Shaping a nanobody against a DUF721 domain-containing protein

The target is a DUF721 domain-containing protein from Parabacteroides: MRRTNVQPIGEILRDFFEDNPEIYEKIMEVRIERTWPKILGPMAQQYTSLMYVRDRILYVYMKSAVLRTELLYCKDKLRDSINKELGSGYLFDLVIR

The starting nanobody, numbered sequentially along its chain, is: QVQLVESGGGLVRTGGSLRLSCAASGSISRIIVAKWYRQAPGLQREWIATINSDGSANYASSVEGRFTGSRENEETVYLYLNNLEPEDTAVYYCEVALRGSYESYWGQGTQVTVSS

Computed backbone of the complex, before any changes:
């Protein structure tokens, strides 16, 4: 690869995240946590006991059995809404426990 | 440019075993996570297993204890089907997330038929 000019900041960031996928995964996790209340409304954090990302799968643990059942029913739409907020197809799957 | 191929299906008697394979090739081919599904005639597609990047797996209750998922390498995963019953007859599919793309990739399916 030949670099005769200053590399654009976007290429530097892409290369860094390709070399550090665990850091990128954590950044996406934080972005999803910020989006979660926007998608589910004001009670999202109250009823969410844990969430994390691994291998492009979002794992969400709900305190309410009723809410868990409702989210399972619409999990594909929920994943797509999160991906829309992220601006990419990052999430492969959504697991609600 | 990217190919995903399932194989290993066939006709087997009740109680028999098969090993299904899901292999990626092409410009990108490293599997982050794989999901196995099956679809019996007249039924909706059913999730049956997820194989994670570290080789660990999760299973639907309908197959837990009988089916085992594993990784051969970064490009190939297996699903071992044991103690097969006629109710396991279906077309089996894998869906994968590949490193380097946000798209989901699906194979064309492999038929498993379990006779009495």
């Amino acid at each position: 690869m030949r670099r005769t000019n200053v590399q654009p900041i976007g290429e530097i960031l892409r290369d860094f995240f390709e070399d550090n996928p665990e850091i990128y995964e954590k950044i996406m996790e934080v972005r999803i946590e910020r989006t979660w209340p926007k998608i589910l409304g004001p009670m999202a954090q109250q009823y969410t006991s844990l969430m994390y990302v691994r291998d492009r799968i979002l794992y969400v643990y709900m305190k309410s059995a009723v809410l868990r059942t409702e989210l399972l029913y619409c999990k594909d739409k929920l994943r797509d809404s999160i991906n829309k907020e992220l601006g990419s197809g990052y999430l492969f799957d959504l697991v609600i426990r | 440019q990217v190919q995903l191929v399932e194989s290993g299906g066939g006709l087997v008697r009740t109680g028999g075993s098969l090993r299904l394979s899901c292999a990626a090739s092409g410009s990108i081919s490293r599997i982050i996570v794989a999901k196995w599904y099956r679809q019996a005639p007249g039924l909706q597609r059913e999730w049956i297993a997820t194989i994670n990047s570290d080789g660990s797996a999760n299973y639907a209750s309908s197959v837990e204890g009988r089916f085992t998922g594993s990784r051969e390498n970064e490009e190939t995963v297996y699903l071992y089907l044991n103690n097969l019953e006629p109710e396991d007859t279906a077309v089996y599919y894998c869906e994968v997330a590949l490193r380097g793309s946000y798209e989901s990739y699906w194979g064309q399916g492999t038929q498993v038929t379990v006779s009495s």

All structures and binding outcomes here are computer predictions, and none was measured in the lab.

What happens if we make the change D54E in the nanobody's CDR2? It is predicted to be neutral. Asp54 forms a salt bridge with the target's Arg54, and glutamate, one carbon longer, forms it too. Some contacts elsewhere come and go, but this position seems to accept either acid. The starting design remains the current lead.

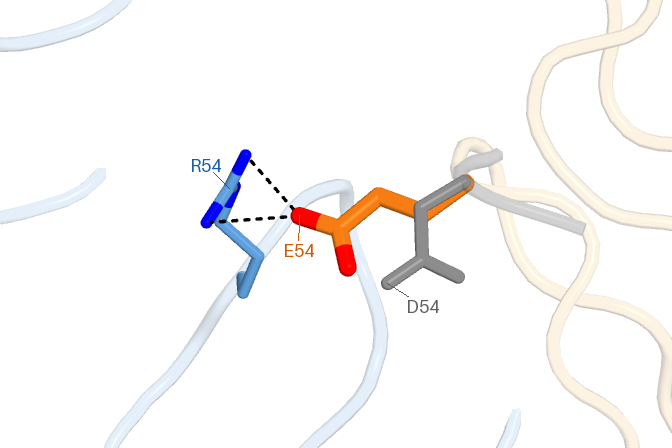
D54E beside the target's Arg54, with the old binder laid onto the new pose, the old side chain in gray, the new one in orange and target residues in blue. In every panel, a dashed line is a polar contact in that particular model; the discussion ignores those that don't recur across predictions.

How does V96F, in CDR3, fare? Computed binding goes down sharply. Val96 only grazes the target's Phe92, and the mutant yields no reliable model of the complex. The larger ring may disturb the base of the loop, though there are no new contacts to test that idea against. We keep valine.

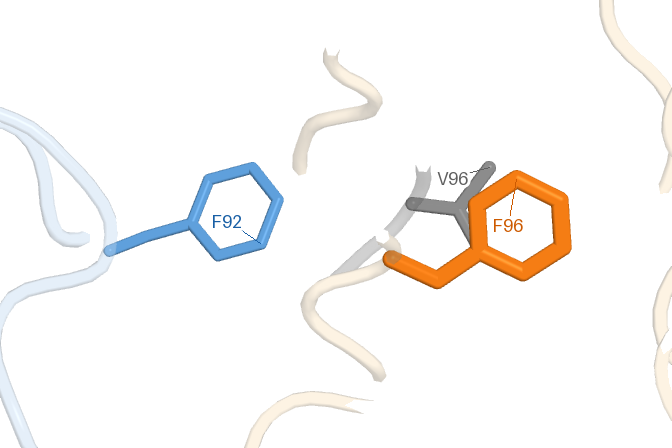
V96F and the target's Phe92.

Can we combine S56P in CDR2 with Y102F in CDR3? This mutant is expected to be a much weaker binder, and we set it aside. Ser56 hardly meets the target's Arg54. Tyr102 does far more, hydrogen bonding to the target's Tyr24, making a backbone hydrogen bond with Arg56 and lying against the loop of Ser88, Gly89 and Tyr90. Proline constrains the backbone and phenylalanine lacks a hydroxyl, but with both changes present and no trustworthy pose, we cannot divide the blame.

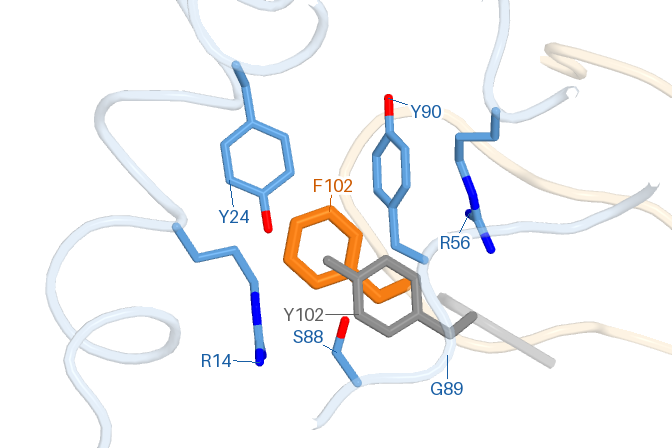
Y102F with the target's Arg14, Tyr24, Arg56, Ser88, Gly89 and Tyr90.

What does N52Y do in CDR2? The modelled interface improves. Asn52 only skims the target's Arg54, Asp55 and Tyr59, whereas tyrosine rests against all of them and hydrogen bonds to Tyr59. The nanobody's Val33 also gains contact with Asp55. A broad ring with a polar tip probably suits this patch because it can cover the carbon portions of charged side chains while reaching a polar partner. This mutant becomes the current lead.

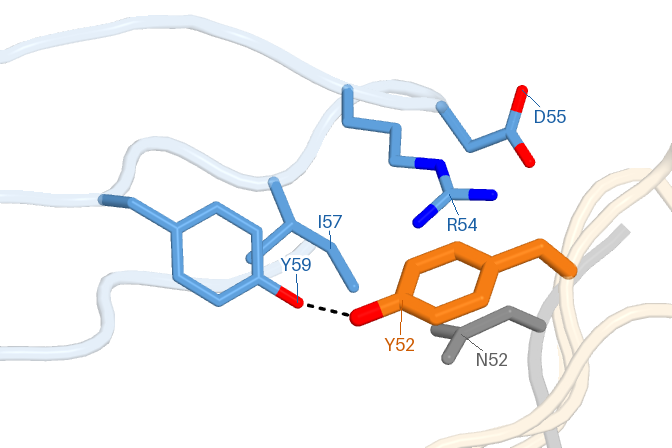
N52Y among the target's Arg54, Asp55, Ile57 and Tyr59.

And if we try A97F in CDR3? The change is predicted to be severely damaging. Ala97 already sits against the target's Phe92, and with phenylalanine in its place the complex cannot be modelled with confidence. Where a methyl group is enough to reach the target, there is probably little room for a ring. Alanine stays.

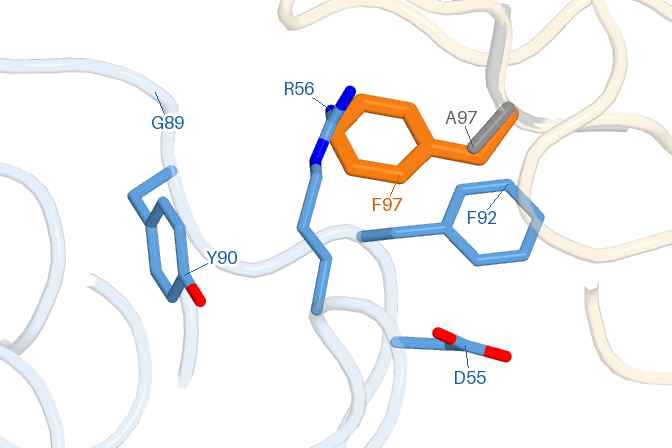
A97F laid onto the earlier design's pose, with the target's Asp55, Arg56, Gly89, Tyr90 and Phe92.

How about V33N, in CDR1? The modelled interface deteriorates badly. Val33 nestles against the target's Asp55, Ile57 and Phe92. Asparagine still touches Ile57 and Phe92 and hydrogen bonds to the backbone of Asp55, but the pose shifts and the nanobody's Lys35 loses its salt bridge with the target's Asp93. An amide gives up favorable contacts with water when it enters a greasy spot, and the new bond apparently does not repay that cost. We retain valine.

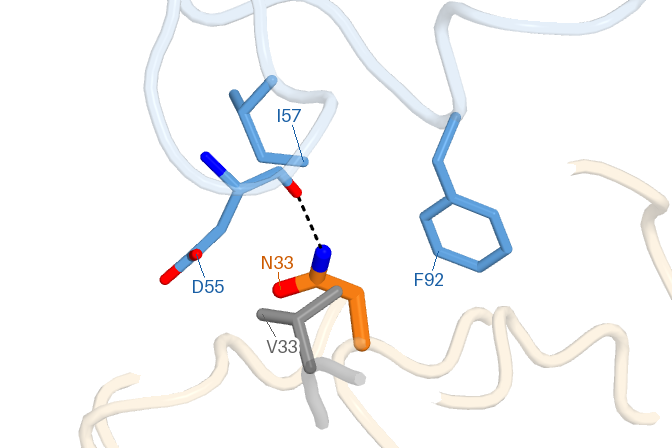
V33N with the target's Asp55, Ile57 and Phe92.

What does Y102F do on its own? Computed binding falls a long way, so tyrosine stays. In the current lead, Tyr102 lies along the target's Ser88, Gly89 and Tyr90. Phenylalanine keeps Tyr90, touches Tyr24 and makes a backbone hydrogen bond with Arg56, but leaves Ser88 and Gly89. It is tempting to blame a broken hydrogen bond to Tyr24, yet the model of this lead does not have that bond. The hydroxyl may instead help seat the ring along the loop, although the contacts do not fully explain so large a loss.

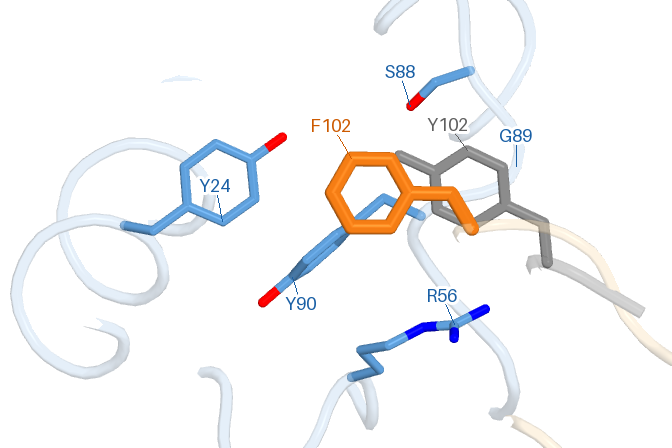
Y102F with the target's Tyr24, Arg56, Ser88, Gly89 and Tyr90.

What comes of pairing K35R in CDR1 with L98I in CDR3? Together they are predicted to be strongly deleterious. Lys35 leans on the target's Phe92 and Asp93 and forms a salt bridge with the latter, despite the like charge of the target's Lys75 nearby. Leu98 just brushes Arg56. The changes preserve charge and greasiness, respectively, but both alter shape. No dependable pose emerges, and either could be responsible, so neither is kept.

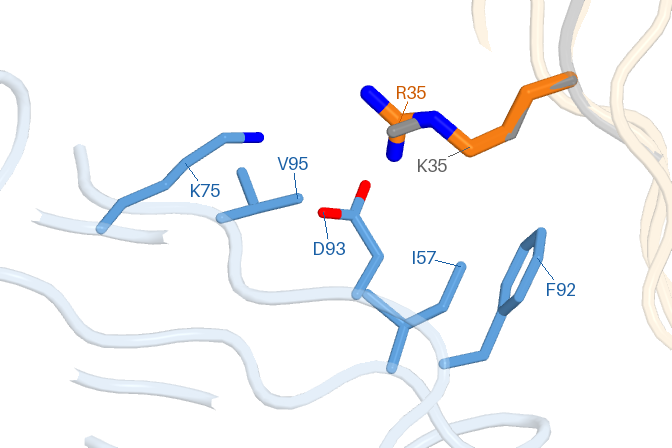
K35R laid onto the earlier design's pose, with the target's Ile57, Lys75, Phe92, Asp93 and Val95.

What about T50Y, in CDR2? The mutant is expected to be a stronger binder. Thr50 scarcely reaches the target's Ile57, while tyrosine covers Ile57 and Val95 and hydrogen bonds to Asp93. These strand residues offer a nonpolar surface next to an acid, which plausibly matches a ring ending in a hydroxyl. The current lead now carries both N52Y and T50Y.

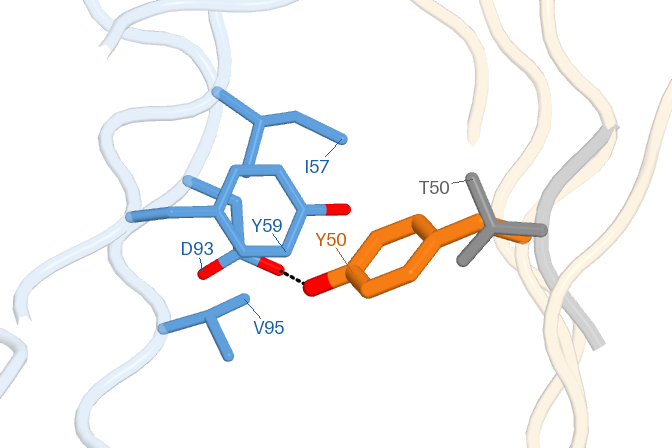
T50Y with the target's Ile57, Tyr59, Asp93 and Val95.

What if that same position takes the change Y50I? Computed binding drops steeply. Isoleucine touches the target's Asp93 but cannot hydrogen bond to it, and the contacts tyrosine made with Ile57 and Val95 disappear. Greasiness alone seems insufficient here. Threonine and isoleucine are both shorter than tyrosine and branch near the backbone, so reach probably matters along with the hydrogen bond. Tyr50 remains.

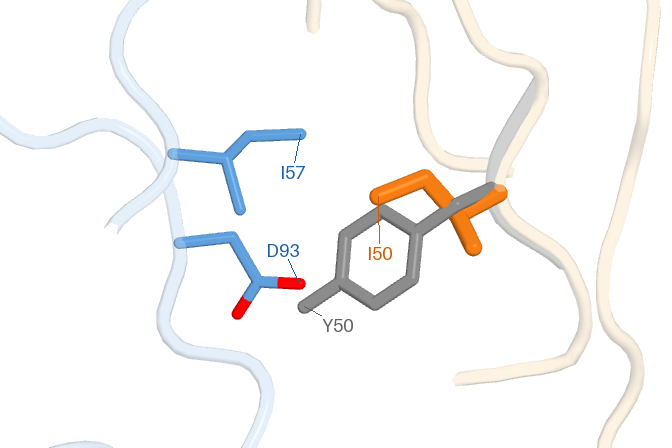
Y50I with the target's Ile57 and Asp93, the old binder laid onto the new pose.

How does the nanobody respond to Y52D? The change is predicted to be highly damaging. Tyr52 rests on the target's Arg54 and Asp55 and hydrogen bonds to Tyr59, while the aspartate mutant finds no convincing pose. An acid might seem a natural partner for Arg54, but it gives up the ring and would bring negative charge near Asp55. Both effects may contribute, and we stay with tyrosine.

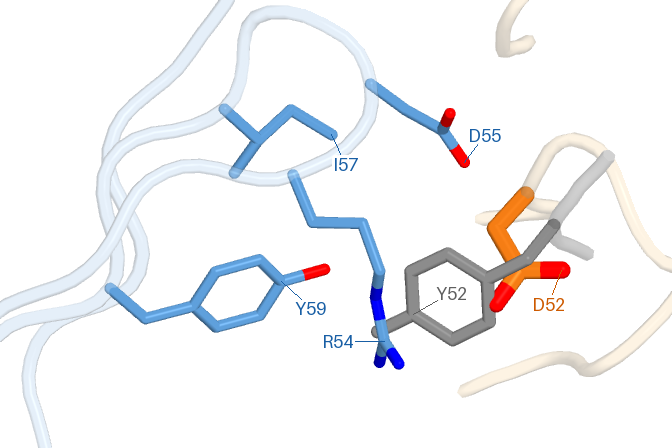
Y52D with the target's Arg54, Asp55, Ile57 and Tyr59.

Where does K35V take us? The modelled interface deteriorates greatly. Valine keeps contact with the target's Phe92 and removes the like charge beside Lys75, but it loses both the packing and the salt bridge with Asp93. The nanobody's Val33 also slips off Asp55. The lysine's reach and its pairing with Asp93 appear to outweigh any repulsion, so it is retained.

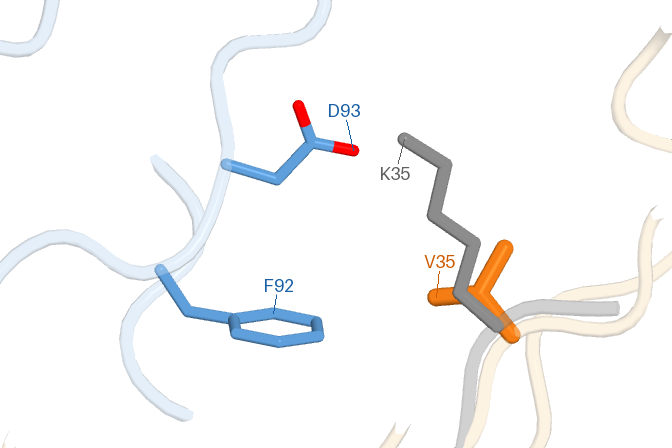
K35V with the target's Phe92 and Asp93.

What is the effect of Y102P? This mutant is expected to bind far more weakly, and the current lead stands. In this lead, Tyr102 hydrogen bonds to the target's Tyr24, makes a backbone hydrogen bond with Arg56 and spreads over Ser88, Gly89 and Tyr90. Proline keeps only the contact with Gly89. It has neither a long aromatic side chain nor a backbone NH, and it may also bend CDR3 away from its working shape.

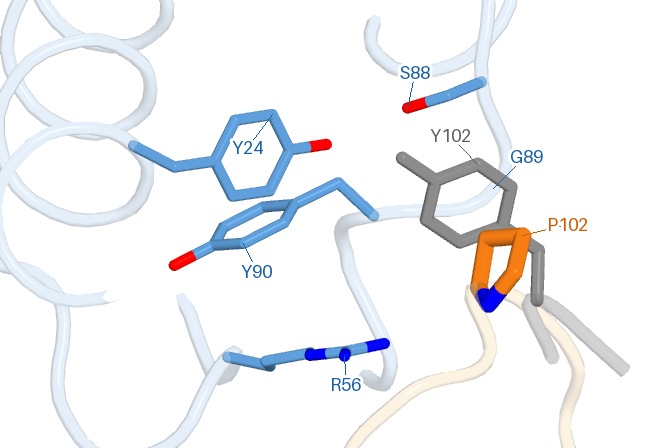
Y102P with the target's Tyr24, Arg56, Ser88, Gly89 and Tyr90.

Suppose we make E95W, at the base of CDR3: what follows? Computed binding goes down by a wide margin. Glu95 lies against the target's Phe92, and the tryptophan mutant gives no credible complex. Crowding is a likely cause, though losing the negative charge beside the nanobody's own Lys35 could also matter. We keep glutamate.

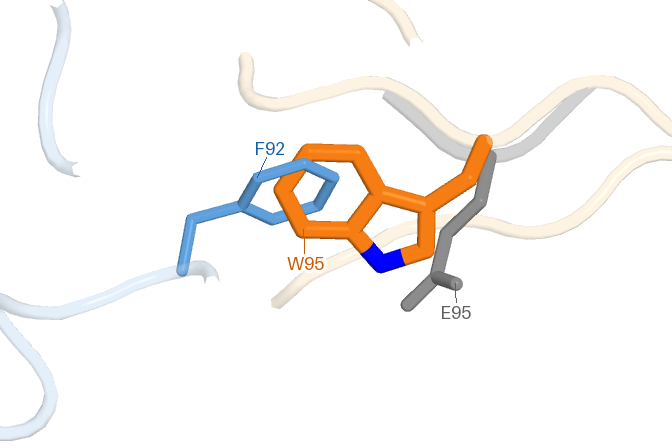
E95W laid onto the earlier design's pose, with the target's Phe92.

What do I32L in CDR1 and S101D in CDR3 do together? The pair is predicted to be beneficial. Ile32 touches the target's Asp55, and leucine, which branches farther from the backbone, reaches Arg56 as well. Asp101 keeps the backbone hydrogen bond that serine made with Arg56. Its charge may complement that arginine, although no salt bridge appears. Elsewhere, the nanobody's Tyr102 gains packing against Arg56 and Val33 loses contact with Ile57. A closer fit around Arg56 may explain the gain, but we cannot credit either change alone. Both join the current lead.

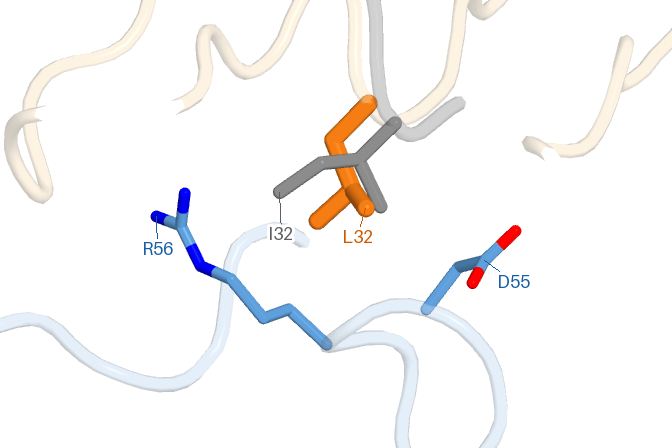
I32L with the target's Asp55 and Arg56.

And what happens with L32K? It is predicted to be very deleterious. Lysine stays against the target's Asp55 and forms a salt bridge with it, but loses leucine's contact with Arg56. Placing a positive charge near that arginine may cost more than the bridge returns, since a new ion pair has to be weighed against all its neighbors. Leucine stays.

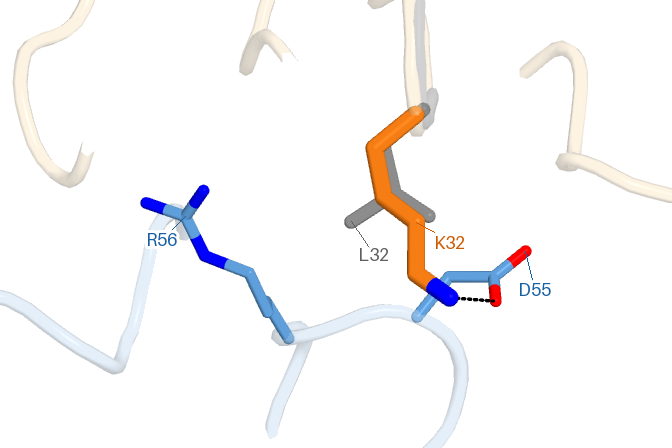
L32K with the target's Asp55 and Arg56.

The best design overall carries I32L, T50Y, N52Y and S101D. Its interface is modelled with confidence, and it is expected to be a much stronger binder than the starting nanobody: QVQLVESGGGLVRTGGSLRLSCAASGSISRILVAKWYRQAPGLQREWIAYIYSDGSANYASSVEGRFTGSRENEETVYLYLNNLEPEDTAVYYCEVALRGDYESYWGQGTQVTVSS

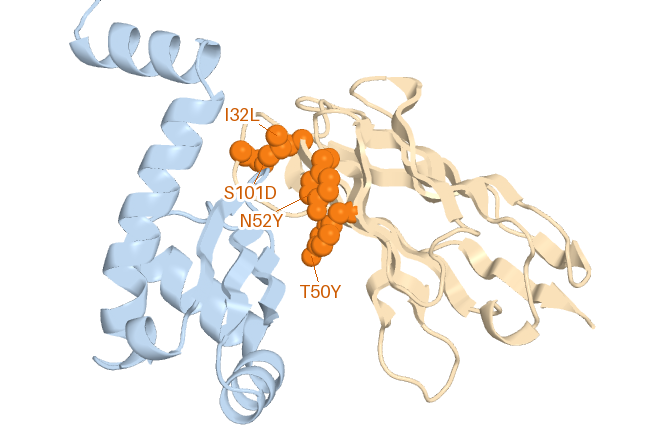
The whole final complex, with the target in pale blue, the nanobody in pale orange and the side chains that differ from the start as orange spheres.

So what does this target want from a binder? The predictions favor tyrosine at three nanobody positions. Tyr50 covers the target's Ile57 and Val95 and bonds to Asp93, Tyr52 rests on Arg54 and Asp55 and bonds to Tyr59, and Tyr102 spans Tyr24, Arg56 and the loop from Ser88 to Tyr90. The first two replace small residues that hardly reached the target.

Around the target's Phe92, the predictions favor keeping the nanobody's compact, nonpolar Val33 and Ala97, along with Glu95, Val96 and a lysine at position 35 to pair with the target's Asp93. Along the target's stretch from Arg54 to Arg56, they accept either acid at nanobody position 54, retain Ser53 with its hydrogen bonds to Asp55, and favor Leu32 and Asp101 as a pair.

They disfavor large rings at nanobody positions 95 to 97, an amide at 33, a positive charge at 32, a short nonpolar residue at 35 and the tested replacements for any of the three tyrosines. On this surface, the predictions favor adding bulk where a gap appears to remain, with a polar tip where the target offers a partner.